Antibody Fv design against a Microbacteriaceae nucleotidyltransferase domain protein

The target is a nucleotidyltransferase domain-containing protein from Microbacteriaceae, and the sequence used may be only one domain of it.

Target sequence: MRTQSPLSVITPTVDGDVLAVLARADQAFTISEIRSLVGGRSPEGIRRALARLADEGIVLTQVAGRTALYRLNRDHLAAPSVIALAHLSETLLERLVAELQGWRERPVYAALFGSAARRDMHAASDLDLFLLQPDDHSEDWDEQVATLVRRARGWTGNDPRVLQLAESDARDAAAEDPVLQSVADEGVPLVGAPGAFRRLIGAR

The site spans a helical face from Pro80 to Gln101, a strand from Val188 to Val191 and the turn after it, and patches around Ala25, Arg74 and Arg106.

Starting Fv: VH: QVQLQQSGPGLVKPSGTLSLTCAVSGASILDFRFLSWVRQSPGRGLEWIGGIYVSGATNYSPSLKSRVTMSVDQPKNQFSLHLTSVTAADTAVYYCARKYFLITYWGQGTLVTVSS VL: DIQLTQSPSSLSVSVGDRVTITCRASQAIDVFLAWYQQKPGKAPKLLLYAIDSLESGVPSRFSGSGSGTDFTLTISSLQPEDFATYYCQHSFKEWFFGGGTKVEIK

This is the structural model for those sequences.
């Protein structure tokens, strides 16, 4: 799963990327606007994808002067499923939060970081998770982490990579650890107060 | 700018059905994962009624679920609340709300009075 | 079900005072903790989300803190426009609200 290209799990084609753009907003788009949001695709490739999708009725075409505009046909029976697929990254975040919320030994802070948080994943990208653990922990912690990794692998098909540190170790390492600064700067918070974490590690 | 605008009758007879609509402007209703209704009365404070995912899946407050129905009208960019068998205890200011991950946005509120 | 217990239920304070409002959850909660200000006849206005993140346009005299079950809203130096009722909220799958804290002029 790639958080910036969620339909690639079903179809790694221009069609999927175009559908993901159209599914996130109920508005009409020009090819230029779609191309800007998709990235890395030719205007002719996008035009051909739109033509195929319009033939299936999942994309509606509208003409305003000399400009063709395109939108998702939200009356189409497939539209709710396409929209759900376009929001897989938000579903992942909610499942991660729900998992962490159920822990007996909860992290002081937790975040998704790395390429998943930056939305620049490729097919072999890891799923990077940060966990700030309490200074004392029991065997429950290791079992909770193992369960989270197993579930996240099942949900995404990615390899979960867990960076975990005790609160005191994170404080001691923070000034010179670019990974902790990356978690603070680019991470999507899952548990705990982002401002408190930034202060702990001396981030702005 | 995204706005939530509420509409519906401010007076409902006992045993009747309270019906409210919330229109989203400035963005698609499908951009929000969860759409919700909250009410506020002097005796109960703020009370979550329930919500609807844009997929049509619902999650209702256990205390109200037997009387609550919610729906999404995607073409009109609106979502609606229906509360059946109302009594004077249902008199409140009703708010629609939308949630985007960490943040909740609220409508302006509609006072609904249940009275003969 | 999660219960959010706010204390105190009301405060009588003067302009310039430091105000502290607490919100306790019946079980540990995640990042979906928000604080709202409400003035009579108005909808709740978001002050803080994600425990301690300040909403755009909200003055820096407002701050949040806490973790697990215990959360705090602080107003460092109360201004005349800050007389209002304040609510905490947990907004994950089900939504839960604190009972509110009315901040009144002394």
């Amino acid at each position: 799963m790639r958080t910036q290209s969620p339909l690639s799990v079903i179809t790694p084609t221009v069609d999927g990327d175009v559908l993901a753009v159209l599914a996130r907003a109920d508005q009409a788009f020009t090819i230029s606007e779609i191309r800007s949001l998709v990235g890395g695709r030719s205007p002719e490739g996008i035009r051909r994808a739109l033509a195929r999708l319009a033939d299936e009725g999942i994309v509606l075409t509208q003409v305003a002067g000399r400009t063709a505009l395109y939108r998702l046909n939200r009356d189409h029976l497939a539209a709710p499923s396409v929209i759900a697929l376009a929001h897989l990254s938000e579903t992942l975040l909610e499942r991660l939060v729900a998992e962490l919320q159920g822990w007996r030994e909860r992290p002081v802070y937790a975040a998704l970081f790395g390429s998943a948080a930056r939305r620049d994943m490729h097919a072999a990208s890891d799923l990077d998770l940060f966990l700030l653990q309490p200074d004392d922990h029991s065997e429950d912690w290791d079992e909770q982490v193992a369960t989270l990794v197993r579930r996240a692998r099942g949900w995404t098909g990615n390899d979960p990579r867990v960076l975990q540190l005790a609160e005191s170790d994170a404080r001691d390492a923070a000034a010179e650890d670019p990974v902790l600064q990356s978690v603070a700067d680019e991470g999507v918070p899952l548990v705990g107060a982002p401002g408190a974490f930034r202060r702990l590690i001396g981030a702005r | 700018q995204v706005q939530l605008q509420q509409s519906g009758p401010g007076l409902v007879k006992p045993s009747g059905t309270l019906s409210l609509t919330c229109a989203v402007s400035g963005a698609s209703i499908l951009d929000f994962r969860f759409l919700s209704w909250v009410r506020q009365s002097p005796g109960r404070g703020l009370e979550w009624i329930g919500g609807i995912y844009v997929s049509g899946a619902t999650n209702y407050s256990p205390s109200l679920k037997s009387r609550v129905t919610m729906s999404v009208d995607q073409p009109k960019n609106q979502f609606s609340l229906h509360l059946t068998s109302v009594t004077a205890a249902d008199t409140a200011v009703y708010y629609c709300a939308r949630k985007y991950f960490l943040i909740t946005y609220w409508g302006q509120g509609t006072l609904v009075t249940v009275s003969s | 079900d999660i219960q959010l217990t706010q204390s105190p239920s009301s405060l009588s304070v003067s302009v310039g005072d430091r105000v502290t409002i607490t919100c306790r959850a019946s079980q540990a909660i995640d990042v979906f903790l928000a604080w709202y200000q409400q003035k009579p006849g108005k909808a709740p206005k978001l002050l803080l989300y994600a425990i301690d993140s300040l909403e755009s346009g909200v003055p820096s005299r407002f701050s949040g803190s806490g973790s697990g079950t215990d959360f705090t809203l602080t107003i460092s130096s109360l201004q005349p426009e800050d007389f209002a009722t304040y609510y905490c909220q947990h907004s994950f799958k089900e939504w839960f609200f604190g009972g509110g804290t009315k901040v009144e002029i002394k």

Each chain is numbered sequentially, not by an antibody scheme. Binder residues are marked heavy or light, and all others belong to the target. Every structure and binding effect here is computed, not measured. Each variant is built from and compared with the incumbent, the best design so far.

Variant 1. Heavy Phe101 to Tyr, with light Ser53 to Thr, is predicted to strengthen binding and becomes the incumbent. In CDR-H3, the ring still lies against target Leu93 and Val188, and its new hydroxyl allows a hydrogen bond to the Pro189 backbone. Light 53 only grazes Pro194 in either form. Elsewhere, light Asp30 shifts from Val97 to Val191 and Gly192. Tyrosine is the likelier contributor, though neither substitution is tested alone.

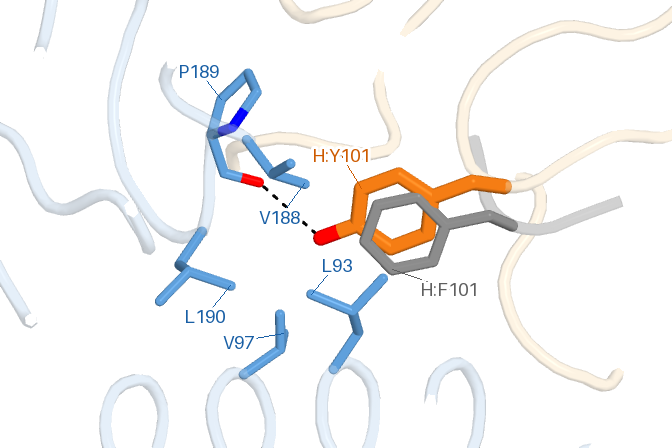
Heavy Phe101 to Tyr near Leu93, Val188 and Pro189, with the old side chain gray, the new one orange and target residues blue. Each close-up shows one of several predicted models, with close polar atoms joined by dashes; the text follows the consensus of the predictions, so the two can differ.

Variant 2. With light Asp52 to Asn, computed binding goes down sharply, and the incumbent stays. No reliable complex is predicted. The CDR-L2 aspartate forms a salt bridge with Arg199 and hydrogen bonds to the backbone of Gly195 and Ala196, where a helix begins. Asparagine is similar in size but neutral, which suggests that this spot needs the negative charge.

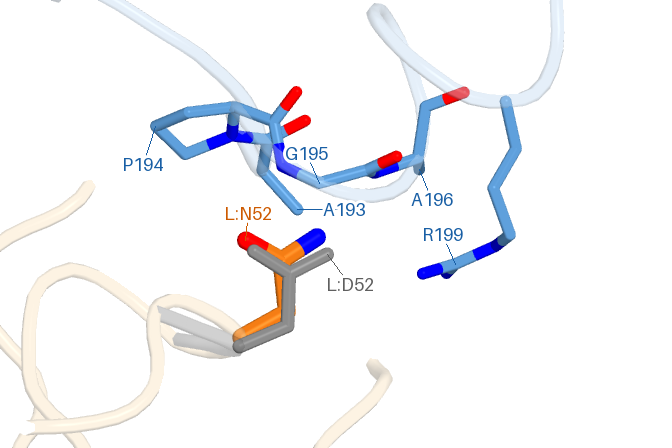
Light Asp52 to Asn, overlaid on the incumbent's pose beside Gly195, Ala196 and Arg199.

Variant 3. Light Asp30 to Asn is expected to give a stronger binder and is carried forward. This CDR-L1 residue leaves Val191 and the Gly192 backbone to rest against Val97 and hydrogen-bond with Gln101. Light Ala28 regains contact with Arg106, and light Phe92 with Val97. A neutral amide probably sits more easily than a carboxylate beside these valines, and it can both donate and accept hydrogen bonds.

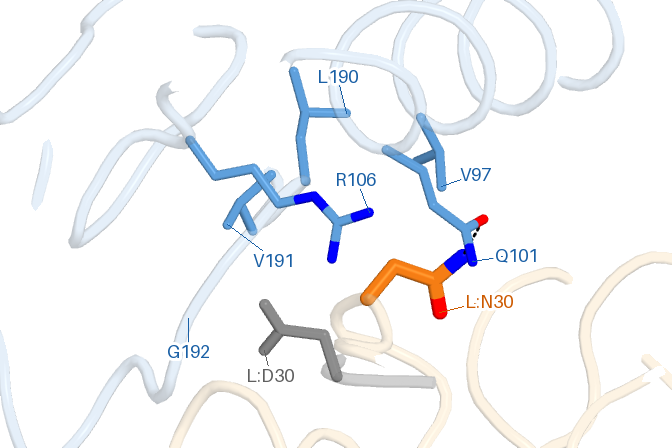
Light Asp30 to Asn among Val97, Gln101, Val191 and Gly192.

Variant 4. Heavy Ser28 to Tyr together with light Thr53 to Phe is predicted to weaken binding greatly, and both are dropped. The CDR-H1 serine fits against Ala25 and Asp26, while the CDR-L2 threonine just reaches Pro194. Either large ring could crowd the interface, but the variant has no dependable pose to show which.

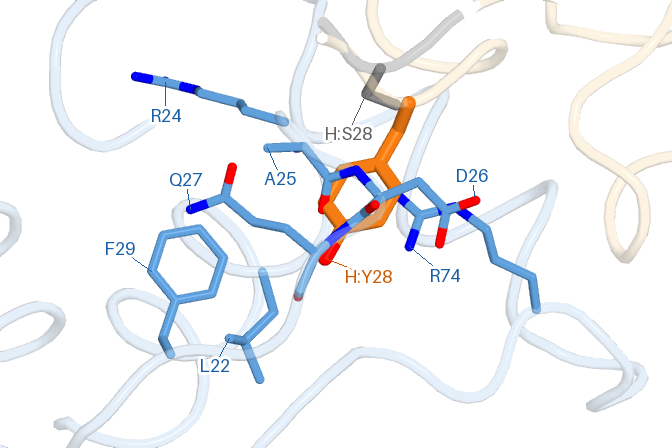
Heavy Ser28 to Tyr, overlaid on the incumbent's pose near Ala25, Asp26 and Arg74.

Variant 5. Computed binding goes up with heavy Arg33 to Phe and light Ile29 to Leu, making this the incumbent. The CDR-H1 arginine has a salt bridge to Glu94 and a hydrogen bond to Thr91. Phenylalanine gives up both and lies across His87, Glu90 and Glu94, so covering the helix may be worth as much as pairing with its charges. Light 29 stays at the fringe of Gln101 and Arg106, but the neighbouring light Ala28 backbone gains a hydrogen bond to Gln101. Either substitution could account for the gain.

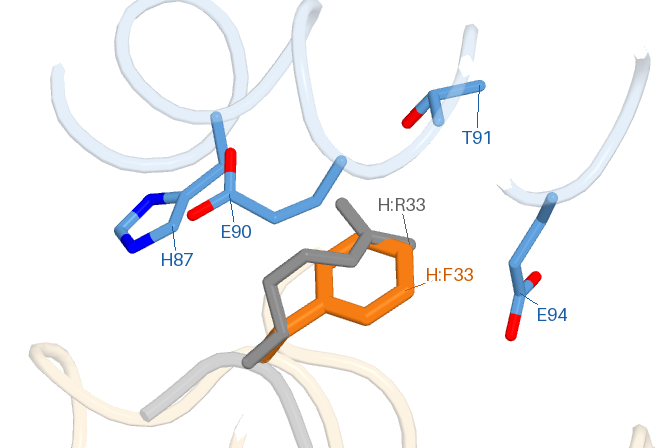
Heavy Arg33 to Phe beside His87, Glu90, Thr91 and Glu94.

Variant 6. Heavy Lys99 to Arg and heavy Ile103 to Val leave computed binding about the same, and neither is kept. Neither original CDR-H3 residue has a lasting target contact, nor does the valine. The arginine reaches Glu94 for a salt bridge, while heavy Phe33 loses His87. The exposed ion pair may do little more than repay the cost of displacing water.

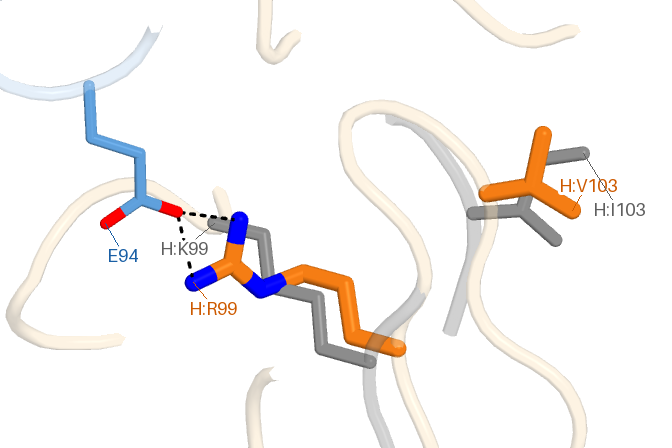
Heavy Lys99 to Arg and heavy Ile103 to Val, shown with Glu94.

Variant 7. Light Ala50 to Phe plus light Phe92 to Tyr is expected to be a much weaker binder, and the incumbent stands. The complex can no longer be placed with confidence. The CDR-L2 alanine sits against Pro194, where a ring may not fit. The CDR-L3 phenylalanine covers Glu94, Val97 and Ala98, where an added hydroxyl might be buried without a partner. These possibilities cannot be separated.

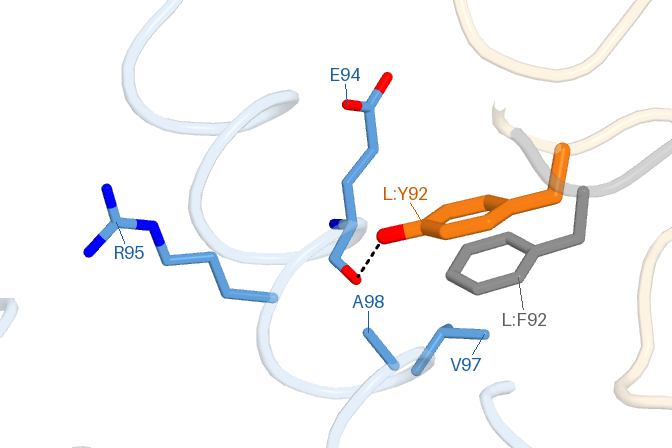
Light Phe92 to Tyr near Glu94, Val97 and Ala98.

Variant 8. Heavy Leu102 to Phe with light Leu29 to Trp has little predicted effect on binding and is not adopted. In CDR-H3, heavy 102 goes from brushing Pro189 to lying against it and Val188. Heavy Tyr101, however, gives up Val188 and its Pro189 hydrogen bond for Ser89 and Glu90. The light tryptophan only skims Arg106. The added bulk appears mainly to trade one set of contacts for another.

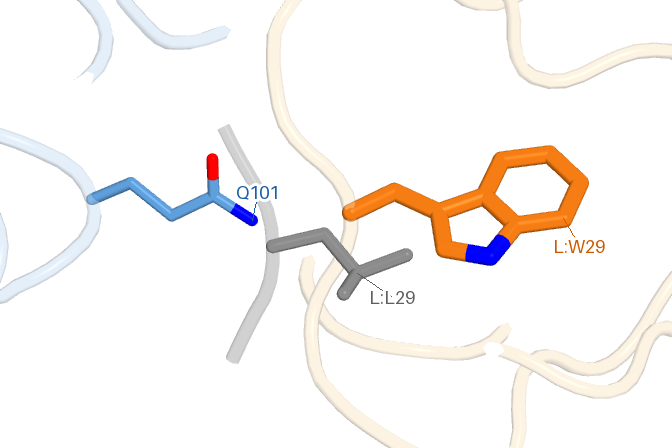
Light Leu29 to Trp, shown with Gln101.

Variant 9. Heavy Phe33 to Trp and light Asn30 to Tyr are together predicted to weaken binding, so both are set aside. The tryptophan hydrogen-bonds to Glu94 but loses His87 and Glu90. The tyrosine reaches Arg106, Val191 and Gly192 and bonds to the Gln101 backbone, but leaves Val97, and light Ala28 loses its bond to Gln101. Despite the new contacts, one or both larger residues seem to fit the helix less well.

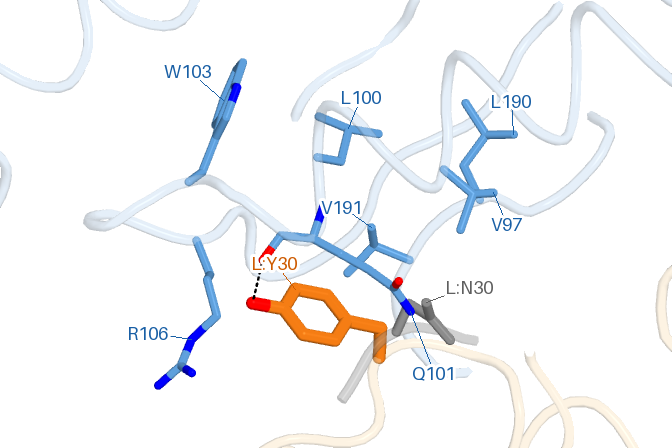
Light Asn30 to Tyr among Val97, Gln101, Arg106 and Val191.

Variant 10. For heavy Leu30 to His with heavy Asp31 to Asn, computed binding goes down, and the incumbent is retained. Both lie in CDR-H1. Histidine keeps leucine's contact with Ile83 and adds hydrogen bonds to Arg74 and His87. Asparagine exchanges close contact with Ala25 for bonds to the Arg24 and Ala25 backbone. Light Ala28 again loses Gln101. Polar character beside Ile83, or the loss of an acid near the arginines, may outweigh the new bonds.

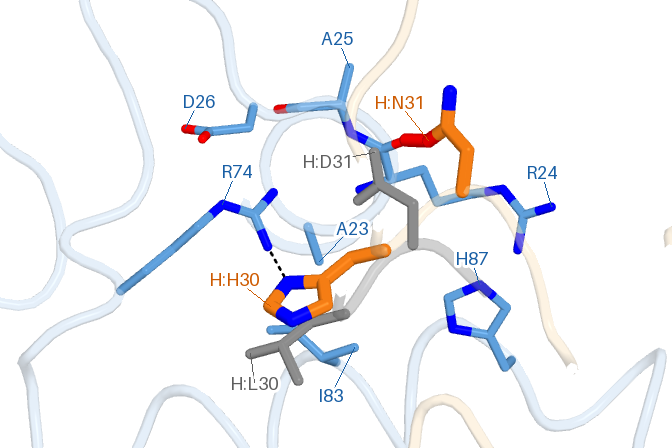
Heavy Leu30 to His and heavy Asp31 to Asn near Arg24, Ala25, Arg74, Ile83 and His87.

Variant 11. Heavy Val54 to Thr with light Ala50 to Glu is expected to be a far weaker binder and is discarded. In CDR-H2, threonine loses valine's contact with His87. The glutamate only brushes Pro189 and Pro194, whose nonpolar rings offer its charge no partner. Heavy Tyr101 also loses Val188 and Pro189, and heavy Phe33 loses Glu90. Both substitutions add polarity where nonpolar side chains made contact, so either may be responsible.

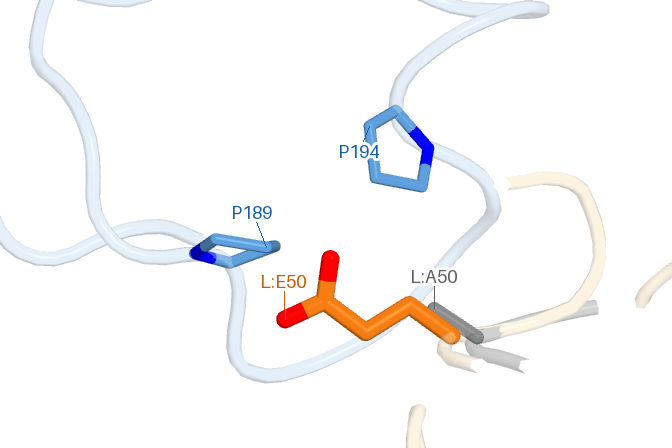
Light Ala50 to Glu beside Pro189 and Pro194.

Variant 12. Light Asp52 to Trp is predicted to weaken binding severely, leaving the incumbent in place. As with asparagine, no trustworthy pose emerges. An indole can neither pair ionically with Arg199 nor accept hydrogen bonds from Gly195 and Ala196 as aspartate does. Its bulk may also clash, but the lost carboxylate is what both replacements share.

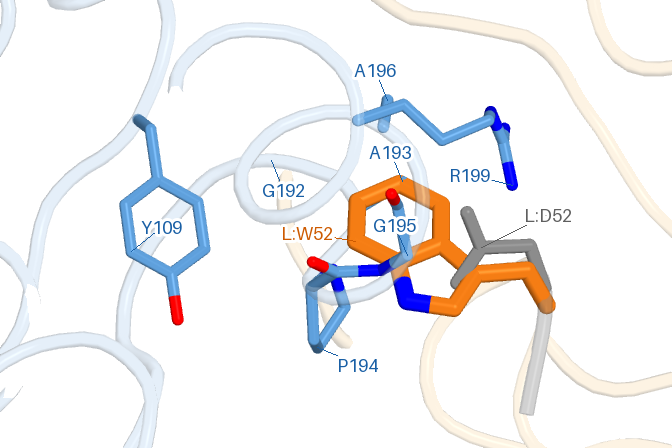
Light Asp52 to Trp, overlaid on the incumbent's pose near Ala193, Gly195, Ala196 and Arg199.

Variant 13. Computed binding goes down steeply with light Val31 to Gln, which is not kept. The CDR-L1 valine nestles against Pro189, Leu190 and Val191. Glutamine hydrogen-bonds to the backbone of this stretch but loses the nonpolar contact with Pro189, and heavy Phe33 slips off His87. Burying a long, flexible polar side chain here probably costs more than its bonds return.

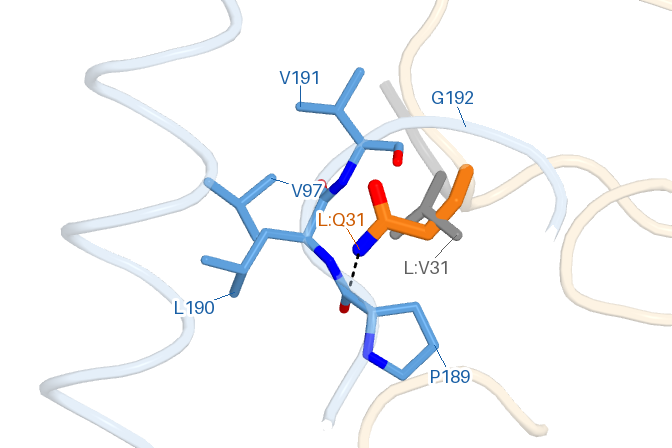
Light Val31 to Gln along Pro189, Leu190 and Val191.

Variant 14. Heavy Asp31 to Trp combined with light Ala50 to Val is predicted to weaken binding, and the incumbent remains. Heavy 31 moves from Ala25 to Arg24. Light Val50 touches Pro189 as well as Pro194, while light Val31 and heavy Tyr101 lose their hold on Pro189 and heavy Phe33 loses His87. The valine may be displacing its neighbours, though the lost aspartate could also matter.

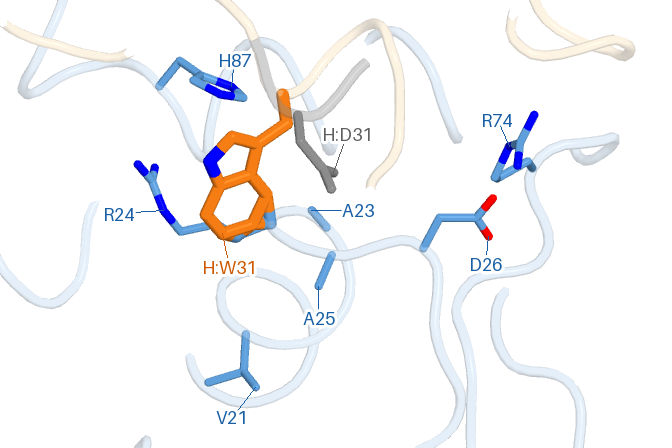
Heavy Asp31 to Trp near Arg24, Ala25, Asp26 and Arg74.

Variant 15. Light Leu33 to Phe with light Lys93 to Pro is expected to be a stronger binder and becomes the incumbent. Light 33 makes no persistent target contact before or after, and proline gives up lysine's faint touch on Ala98. The contacts do not explain the gain. Phenylalanine might support CDR-L1 from beneath, or proline might stiffen CDR-L3 next to light Phe92.

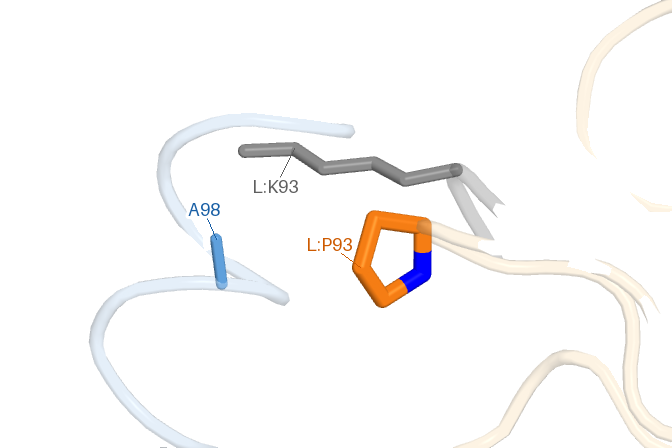
Light Lys93 to Pro, shown with Ala98.

Variant 15 is the best design overall, with a confidently modelled interface and much stronger predicted binding than the starting Fv. It carries heavy Phe33 and Tyr101, and light Leu29, Asn30, Phe33, Thr53 and Pro93.

Final Fv: VH: QVQLQQSGPGLVKPSGTLSLTCAVSGASILDFFFLSWVRQSPGRGLEWIGGIYVSGATNYSPSLKSRVTMSVDQPKNQFSLHLTSVTAADTAVYYCARKYYLITYWGQGTLVTVSS VL: DIQLTQSPSSLSVSVGDRVTITCRASQALNVFFAWYQQKPGKAPKLLLYAIDTLESGVPSRFSGSGSGTDFTLTISSLQPEDFATYYCQHSFPEWFFGGGTKVEIK

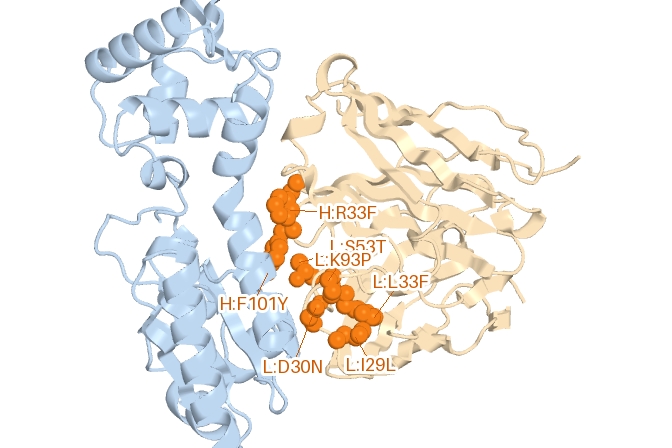
The final complex, with the target pale blue, the binder pale orange and side chains that differ from the start as orange spheres.

The clearest preferences in the predictions come from single substitutions in the light chain. They favor aspartate at light 52 for Arg199 and the Gly195–Ala196 backbone, a compact nonpolar residue at light 31 against the strand, and a small neutral amide at light 30 for Val97 and Gln101.

With less certainty, since the evidence comes from paired substitutions, they favor aromatic cover of the long helix: heavy Phe33 over His87 to Glu94, heavy Tyr101 between Leu93 and the strand, and light Phe92 over Val97 and Ala98. They also favor keeping light 50 and heavy 28 small, heavy 30 and heavy 54 nonpolar, and heavy 31 acidic, as it pairs with Arg74 in the final model.

The predictions argue against removing the light 52 carboxylate, adding bulk or charge beside Pro194, and trading a snug nonpolar contact for extra hydrogen bonds.